# Design review: a minibinder against a Rhizobiaceae DUF3168 protein

The binder covered an exposed β-strand edge, the adjoining sheet face and a proline-bearing acidic loop on its target, a DUF3168 domain-containing protein from Rhizobiaceae. All structures and binding outcomes described here were predicted computationally, and none was measured.

Target sequence: MTLTPSLDLQDMIYRRLISDETITWPVFDRSPDNQPTSPVGYIEFGPEDIQEDDDECITGTNHQFQVDLYRNQDGMADLKQQMGLVKQSLHNYPGELTDNALHSIRYIRSTVVKEPDGINYHGVVQFEALVESDIS

Starting design, 80 residues: QPLTPEEEEMERQFEEFFRQVLEALERGEDIPGFEPDPDDPDEVFIDFSRFNFDENSPVYREQVRQFPRRLFEYARRRRQ

The binder's second strand and flanking loops, from Asp42 to Phe48, paired through backbone hydrogen bonds with target Ser110, Val112 and Lys114. The binder's following loop gathered around target Pro116, and its second helix lay across the sheet face. Each trial mutated the baseline, meaning the best design so far, and was compared with it.

## The paired strand and the loop around target Pro116

In trial 1, Asp42Gly/Phe48Val/Tyr60Leu sharply lowered predicted binding. Gly42 lost the aspartate's hold on target Tyr107 and Ser110, and the smaller Val48 no longer reached target Val113, although Leu60 still met target Pro116. The salt bridge from binder Glu43 to target Lys80 also disappeared. Both ends of the paired strand may have loosened.

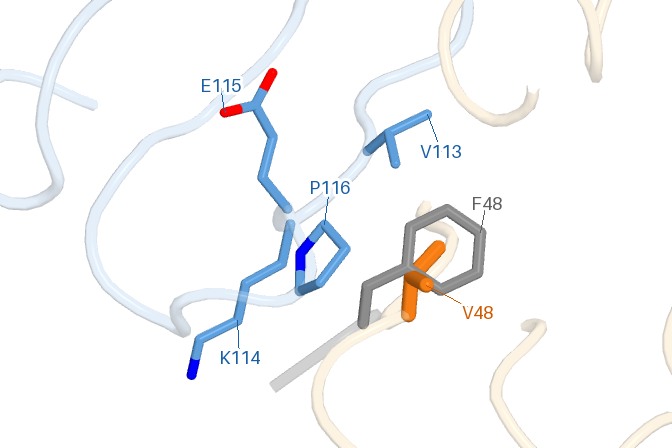
Phe48Val beside target Val113 and Pro116, with the old side chain gray, the new one orange and target residues blue. These views use one predicted model apiece and draw its polar contacts as dashes; the description keeps to bonds found in a majority of the models.

For predicted binding, Phe48Met/Phe53Gln in trial 2 was inconsequential and was not kept. Met48 retained target Val113 and the backbone bond to Lys114 but left Pro116, which binder Gln53 only grazed. A long, nonpolar methionine could apparently do part of the ring's job.

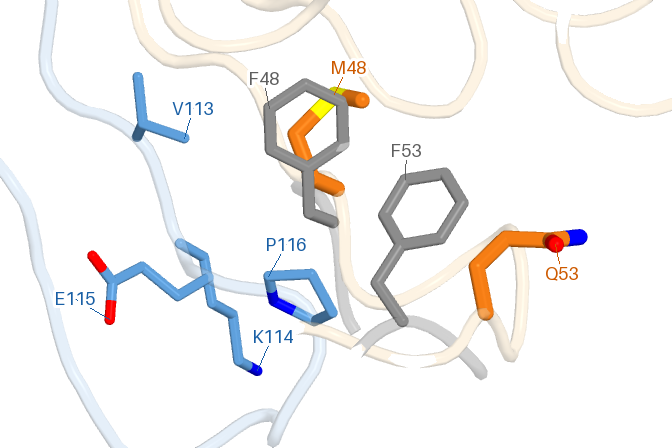
Phe48Met/Phe53Gln beside target Val113, Lys114 and Pro116.

According to the prediction, trial 3's Ser49Leu/Val64Trp variant bound far worse than the baseline. Binder Ser49 had rested against target Pro116, and binder Val64 against target Val113. Both replacements added bulk, so crowding was plausible, but the variant could not be placed reliably enough to tell.

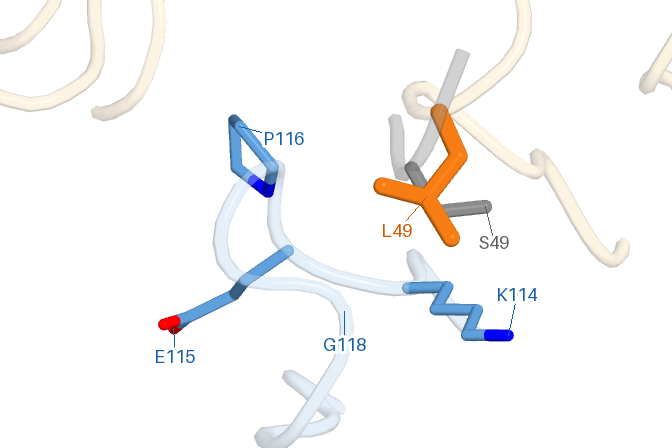
Ser49Leu near target Lys114, Pro116 and Gly118.

As modelled in trial 4, Ile46Tyr/Phe48Lys appeared to compromise binding severely. The original side chains had covered target Thr111, Val113 and Pro116, and no dependable arrangement emerged without them. A bulky ring and a charged amine may have suited this largely nonpolar patch poorly.

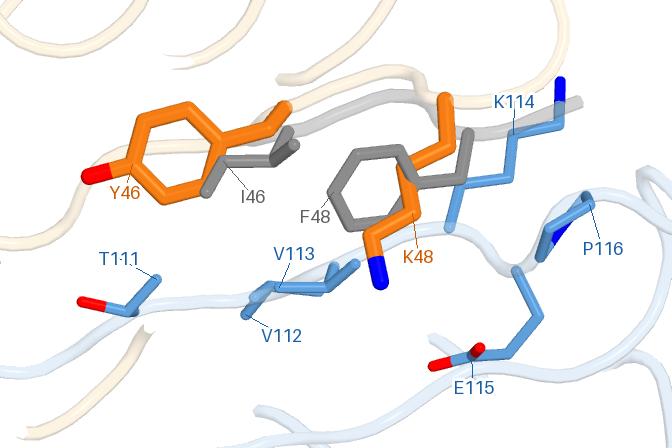
Ile46Tyr/Phe48Lys along target Thr111 to Pro116.

## The helices, the strand and the sheet face near target Pro47

In trial 5, Gln13Met/Gln66Glu kept predicted binding steady, and the baseline stood. Position 13, in the binder's first helix, had no lasting target contact with either side chain. Position 66, in the second helix, only brushed target Pro47 before and after, so neither mutation had much interface to alter.

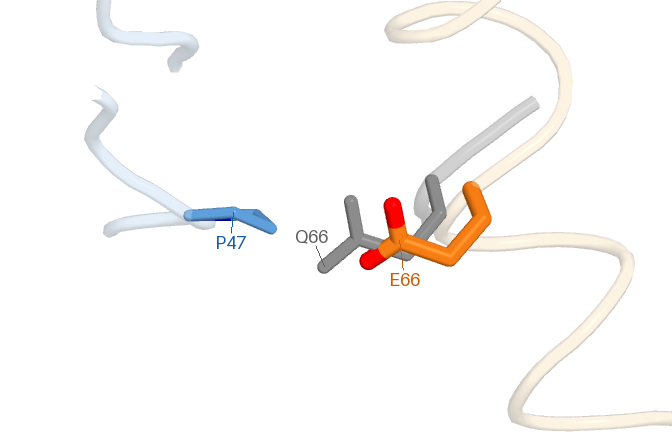
Binder Gln66Glu near target Pro47.

For binding to the target, trial 6's Val44Phe/Ile46Glu/Arg65Leu was predicted to be very harmful. Binder Val44 and Ile46 had paired with the target strand and leaned on its Thr111, while binder Arg65 had hydrogen-bonded to target Gln66. The variant's placement was uncertain. Removing β-branched residues, which favor strands, may have weakened the pairing.

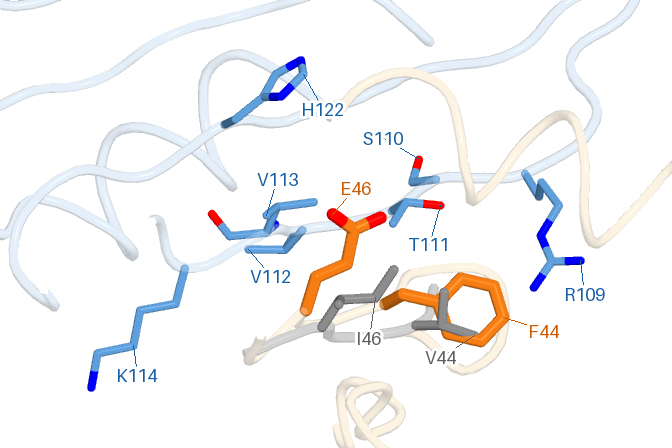
Val44Phe/Ile46Glu, laid onto the earlier design's pose, along target Arg109 to Lys114.

The prediction for trial 7 had the Val64Lys/Arg65Gln variant binding better than the baseline. Lys64 exchanged the valine's contact with target Val113 for a salt bridge to Glu115 and a hydrogen bond to His122. Gln65 stayed against target Pro47 and lost the bond to target Gln66, but also removed a positive charge from beside target Arg30. Better charge matching at either position could explain the gain. Both mutations were carried forward.

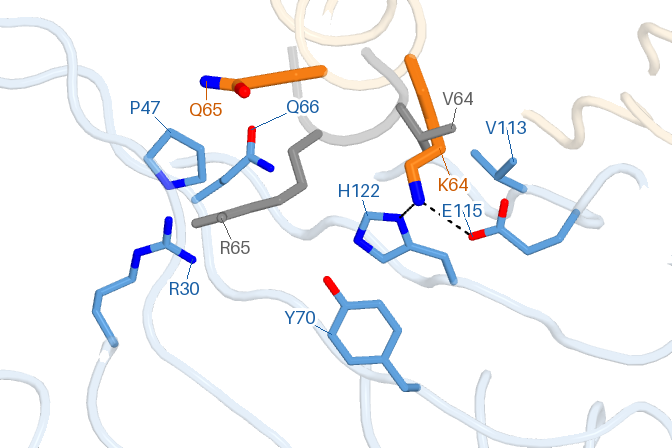
Val64Lys/Arg65Gln among target Arg30, Pro47, Glu115 and His122.

## The second helix and the middle of the paired strand

In the modelling for trial 8, Phe53Gln/Arg69His/Phe72Val appeared to weaken binding greatly. His69 lost the arginine's salt bridge to target Asp49. Val72 kept target Ile108 but fell short of target Gln64 and Gln126, while binder Gln53 still met target Pro116. The losses along the helix seemed the likelier cause.

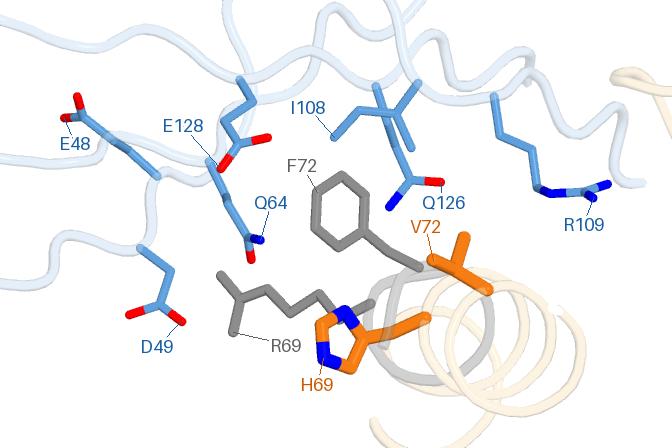
Arg69His/Phe72Val facing target Asp49, Gln64, Ile108 and Gln126.

In trial 9, Val44Gln/Phe48Met/Ser49Asn lowered predicted binding steeply. The original residues had lined the target from Ser110 to Pro116, and the variant found no convincing position there. Met48 had been tolerated in trial 2, which cast suspicion on the other mutations or the combination without isolating a cause.

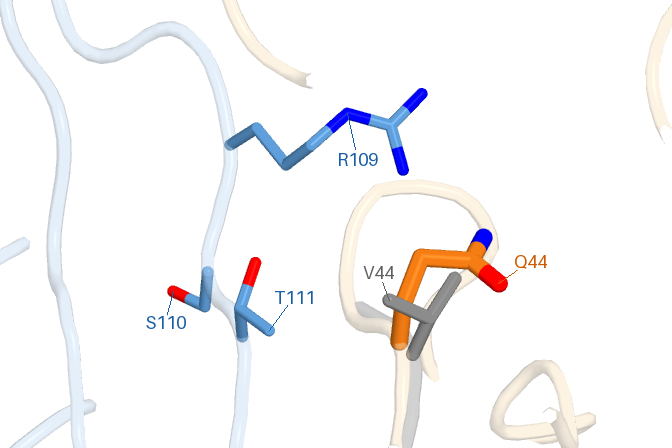
Val44Gln beside target Arg109, Ser110 and Thr111.

For modelled binding, Ile46Gln/Gln65Ile in trial 10 was highly damaging. The contacts did not explain this: Gln46 kept target Thr111 and the backbone bonds to Val112 and Lys114, and Ile65 stayed on target Pro47. Burying a polar amide in place of isoleucine was one possible cost.

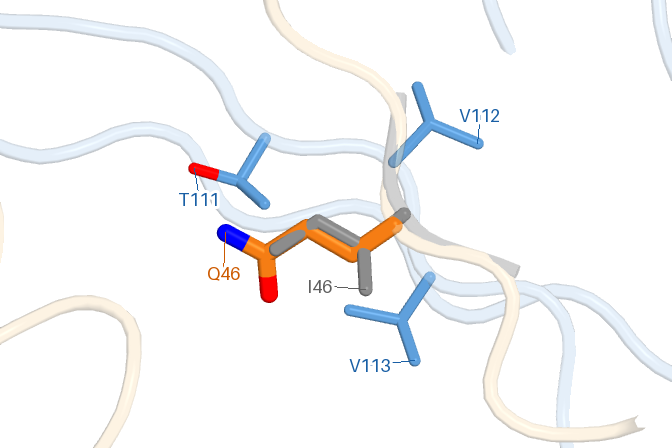
Ile46Gln beside target Thr111, Val112 and Val113.

## The side of the strand facing target Met76 and Lys80

According to the prediction, trial 11's Glu43Lys/Asp47Asn variant bound worse than the baseline. Lys43 still touched target Ser110, but reversing the charge removed the salt bridge to target Lys80. Asn47 remained against target Lys114 without a negative charge. These target lysines probably favored acidic neighbors.

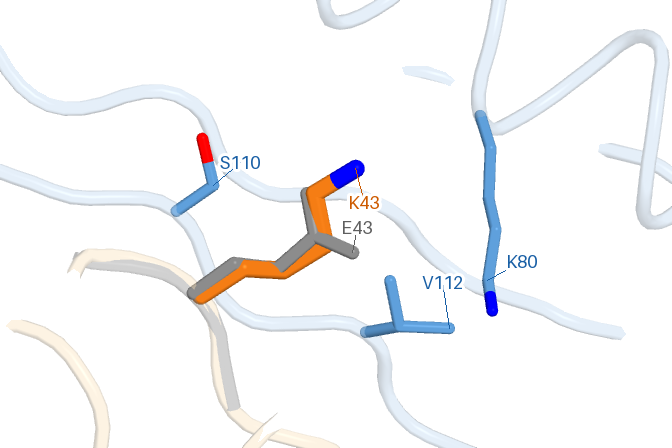
Glu43Lys near target Lys80, Ser110 and Val112.

As computed in trial 12, Phe45Leu/Tyr60Phe appeared to compromise binding. Binder Phe45 had nestled among target Met76, Val112, Lys114 and Tyr121, of which leucine reached only Val112. Phe60 retained target Pro116 but lacked the hydroxyl that had bonded to target Glu115. Either loss could have mattered.

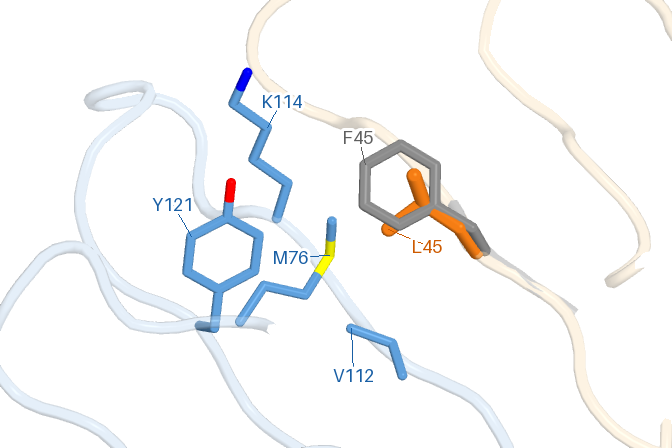
Phe45Leu among target Met76, Val112, Lys114 and Tyr121.

## The acidic loop and the region around target Ile108

In trial 13, Phe53Arg/Leu71Ile/Phe72Trp greatly reduced predicted binding. Arg53 scarcely reached target Pro116, and binder Glu55 stopped leaning on target Asp117. Ile71 stayed against target Arg109, while Trp72 kept the phenylalanine's partners and added target Glu128. The wider contact on the helix may have been outweighed by a looser binder loop, or the larger ring may itself have fitted poorly.

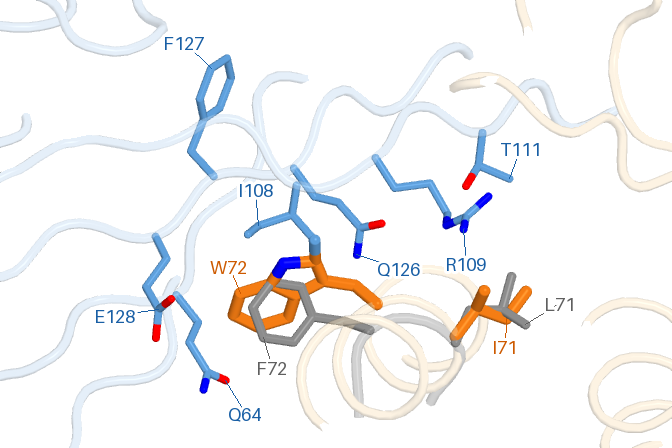
Leu71Ile/Phe72Trp over target Gln64, Ile108, Arg109 and Glu128.

For predicted binding, trial 14's Val44Asn/Glu55Arg/Gln65Phe made little difference and was not adopted. Arg55 replaced charge repulsion with salt bridges to target Glu115 and Asp117. Asn44 kept the strand pairing and hydrogen-bonded to target Arg109 and Thr111, and Phe65 added contact with target Asp68. However, binder Lys64 and Glu43 lost their salt bridges, so gains and losses may have cancelled.

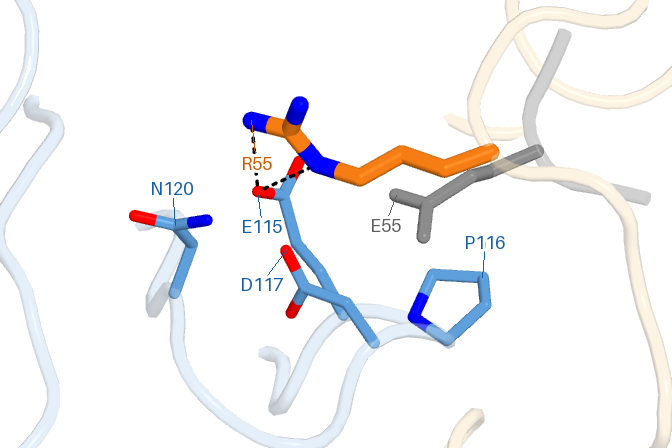
Glu55Arg beside target Glu115, Pro116, Asp117 and Asn120.

The prediction for trial 15 had the Asp42Glu/Phe53Gln variant binding far worse than the baseline. Glu42 still met target Tyr107 and Ser110 but lost the hydrogen bond to Tyr107 and the contact with target Arg109. Gln53 stayed on target Pro116, while binder Arg76 lost its salt bridge to target Glu128. Since Gln53 had been tolerated in trial 2, the longer acid at position 42 was suspect, though that trial used an earlier baseline.

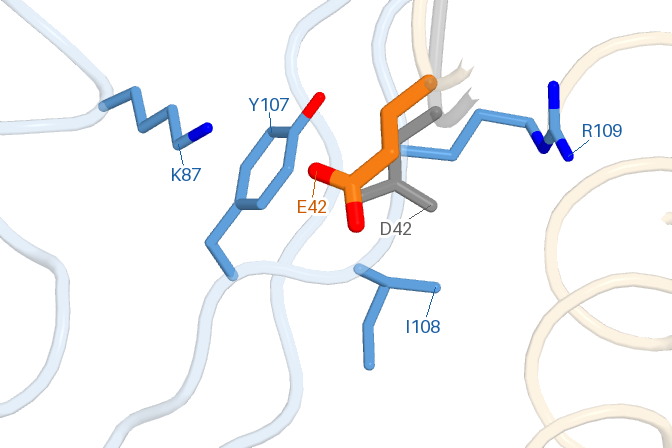
Asp42Glu near target Lys87, Tyr107 and Arg109.

As modelled in trial 16, Phe45Gly/Phe53Trp/Phe72His appeared to impair binding heavily. Gly45 kept only a glancing contact with target Val112, and binder Phe34 came to lie against target Met76 and Val112. Trp53 held target Pro116, while His72 hydrogen-bonded to target Gln64 and kept Ile108 but lost Gln126. Removing the ring at position 45 plausibly contributed, in line with trial 12.

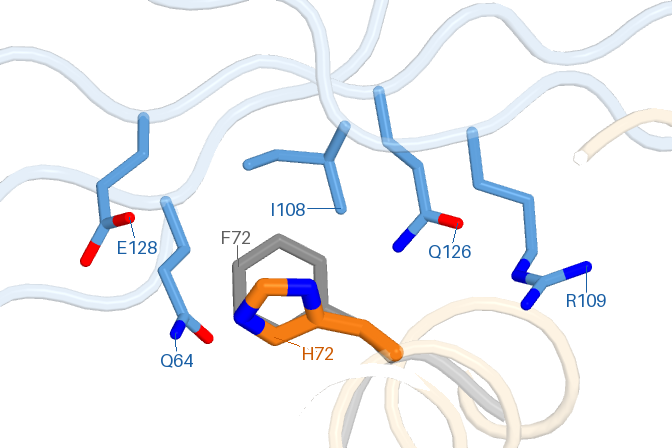
Phe72His among target Gln64, Ile108 and Gln126.

## The strand center and the C-terminal half of the second helix

In trial 17, Phe45Gln/Ile46Ala/Asp47Gln lowered predicted binding drastically. These binder residues had covered target Met76, Thr111, Val112, Lys114 and Tyr121, and the variant gave no trustworthy complex. Nonpolar bulk was removed from both faces of the strand, suggesting that backbone pairing needed side-chain support.

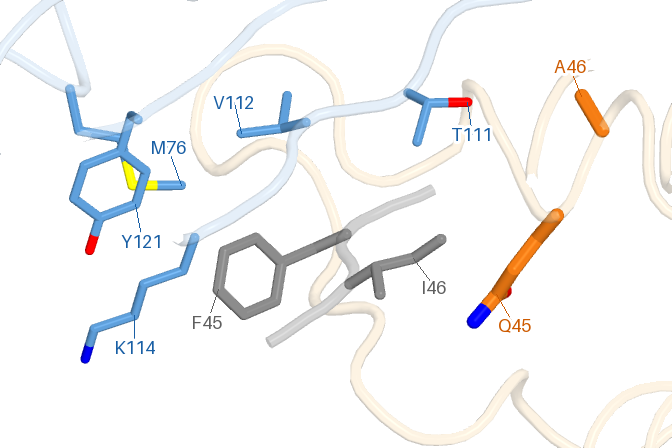
Phe45Gln/Ile46Ala, laid onto the earlier design's pose, near target Met76, Thr111, Val112 and Tyr121.

For binding to the target, trial 18's Pro68Leu/Phe72Leu/Arg79Gln was predicted to be beneficial. Leu68 kept target Val124 and Gln126 and added Thr111, and replacing a proline may also have steadied the helix. Leu72 preserved the ring's contacts with target Gln64, Ile108 and Gln126. Gln79 hydrogen-bonded to target Arg106, whereas the arginine had found no steady partner. No mutation could be credited alone, and all were carried forward.

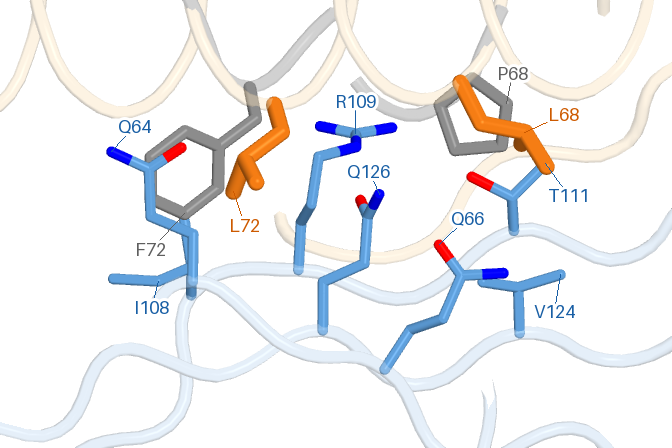
Pro68Leu/Phe72Leu over target Gln64, Ile108, Thr111, Val124 and Gln126.

## The whole interface

The best design came from trial 18 and carried Val64Lys/Arg65Gln/Pro68Leu/Phe72Leu/Arg79Gln. It was predicted to bind far better than the starting design, with a confidently modelled interface.

Final sequence: QPLTPEEEEMERQFEEFFRQVLEALERGEDIPGFEPDPDDPDEVFIDFSRFNFDENSPVYREQKQQFLRRLLEYARRRQQ

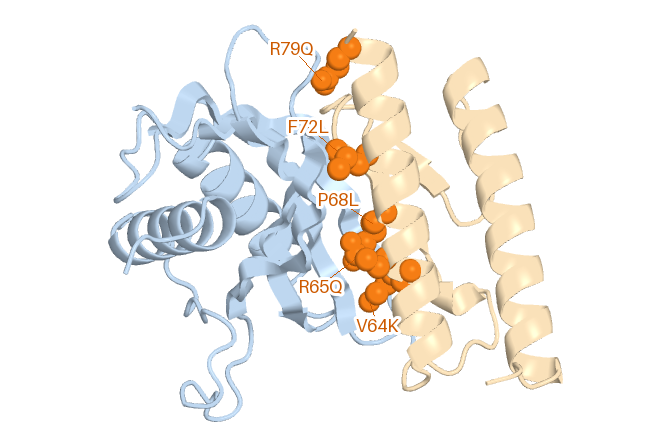
The final complex, with the target pale blue, the binder pale orange and side chains that differ from the start as orange spheres.

The predictions favored a binder strand paired with target Ser110 to Lys114, supported by aromatic Phe45, β-branched Ile46 and a large nonpolar residue at position 48. They also favored keeping binder Asp42 by target Tyr107, Glu43 by target Lys80, and Tyr60 by target Glu115 and Pro116. Because mutations always came in groups, these preferences for single positions remained inferences.

The predicted gains all came from the binder's second helix. The favored set placed Lys64 by target Glu115, neutral Gln65 by target Pro47, leucines at 68 and 72 on the sheet face, and Gln79 by target Arg106, while retaining Arg69 opposite target Asp49.

The predictions disfavored every variant that replaced binder Asp42, Phe45 or Ile46, as well as those with lysine at 43, valine or lysine at 48, or bulky residues at both 49 and 64. Valine, histidine and tryptophan at 72 also appeared only in poor variants, though always alongside a Phe53 mutation. Overall, the predictions favored leaving the paired strand intact and matching the helix's charges and nonpolar side chains to the target surface beneath it.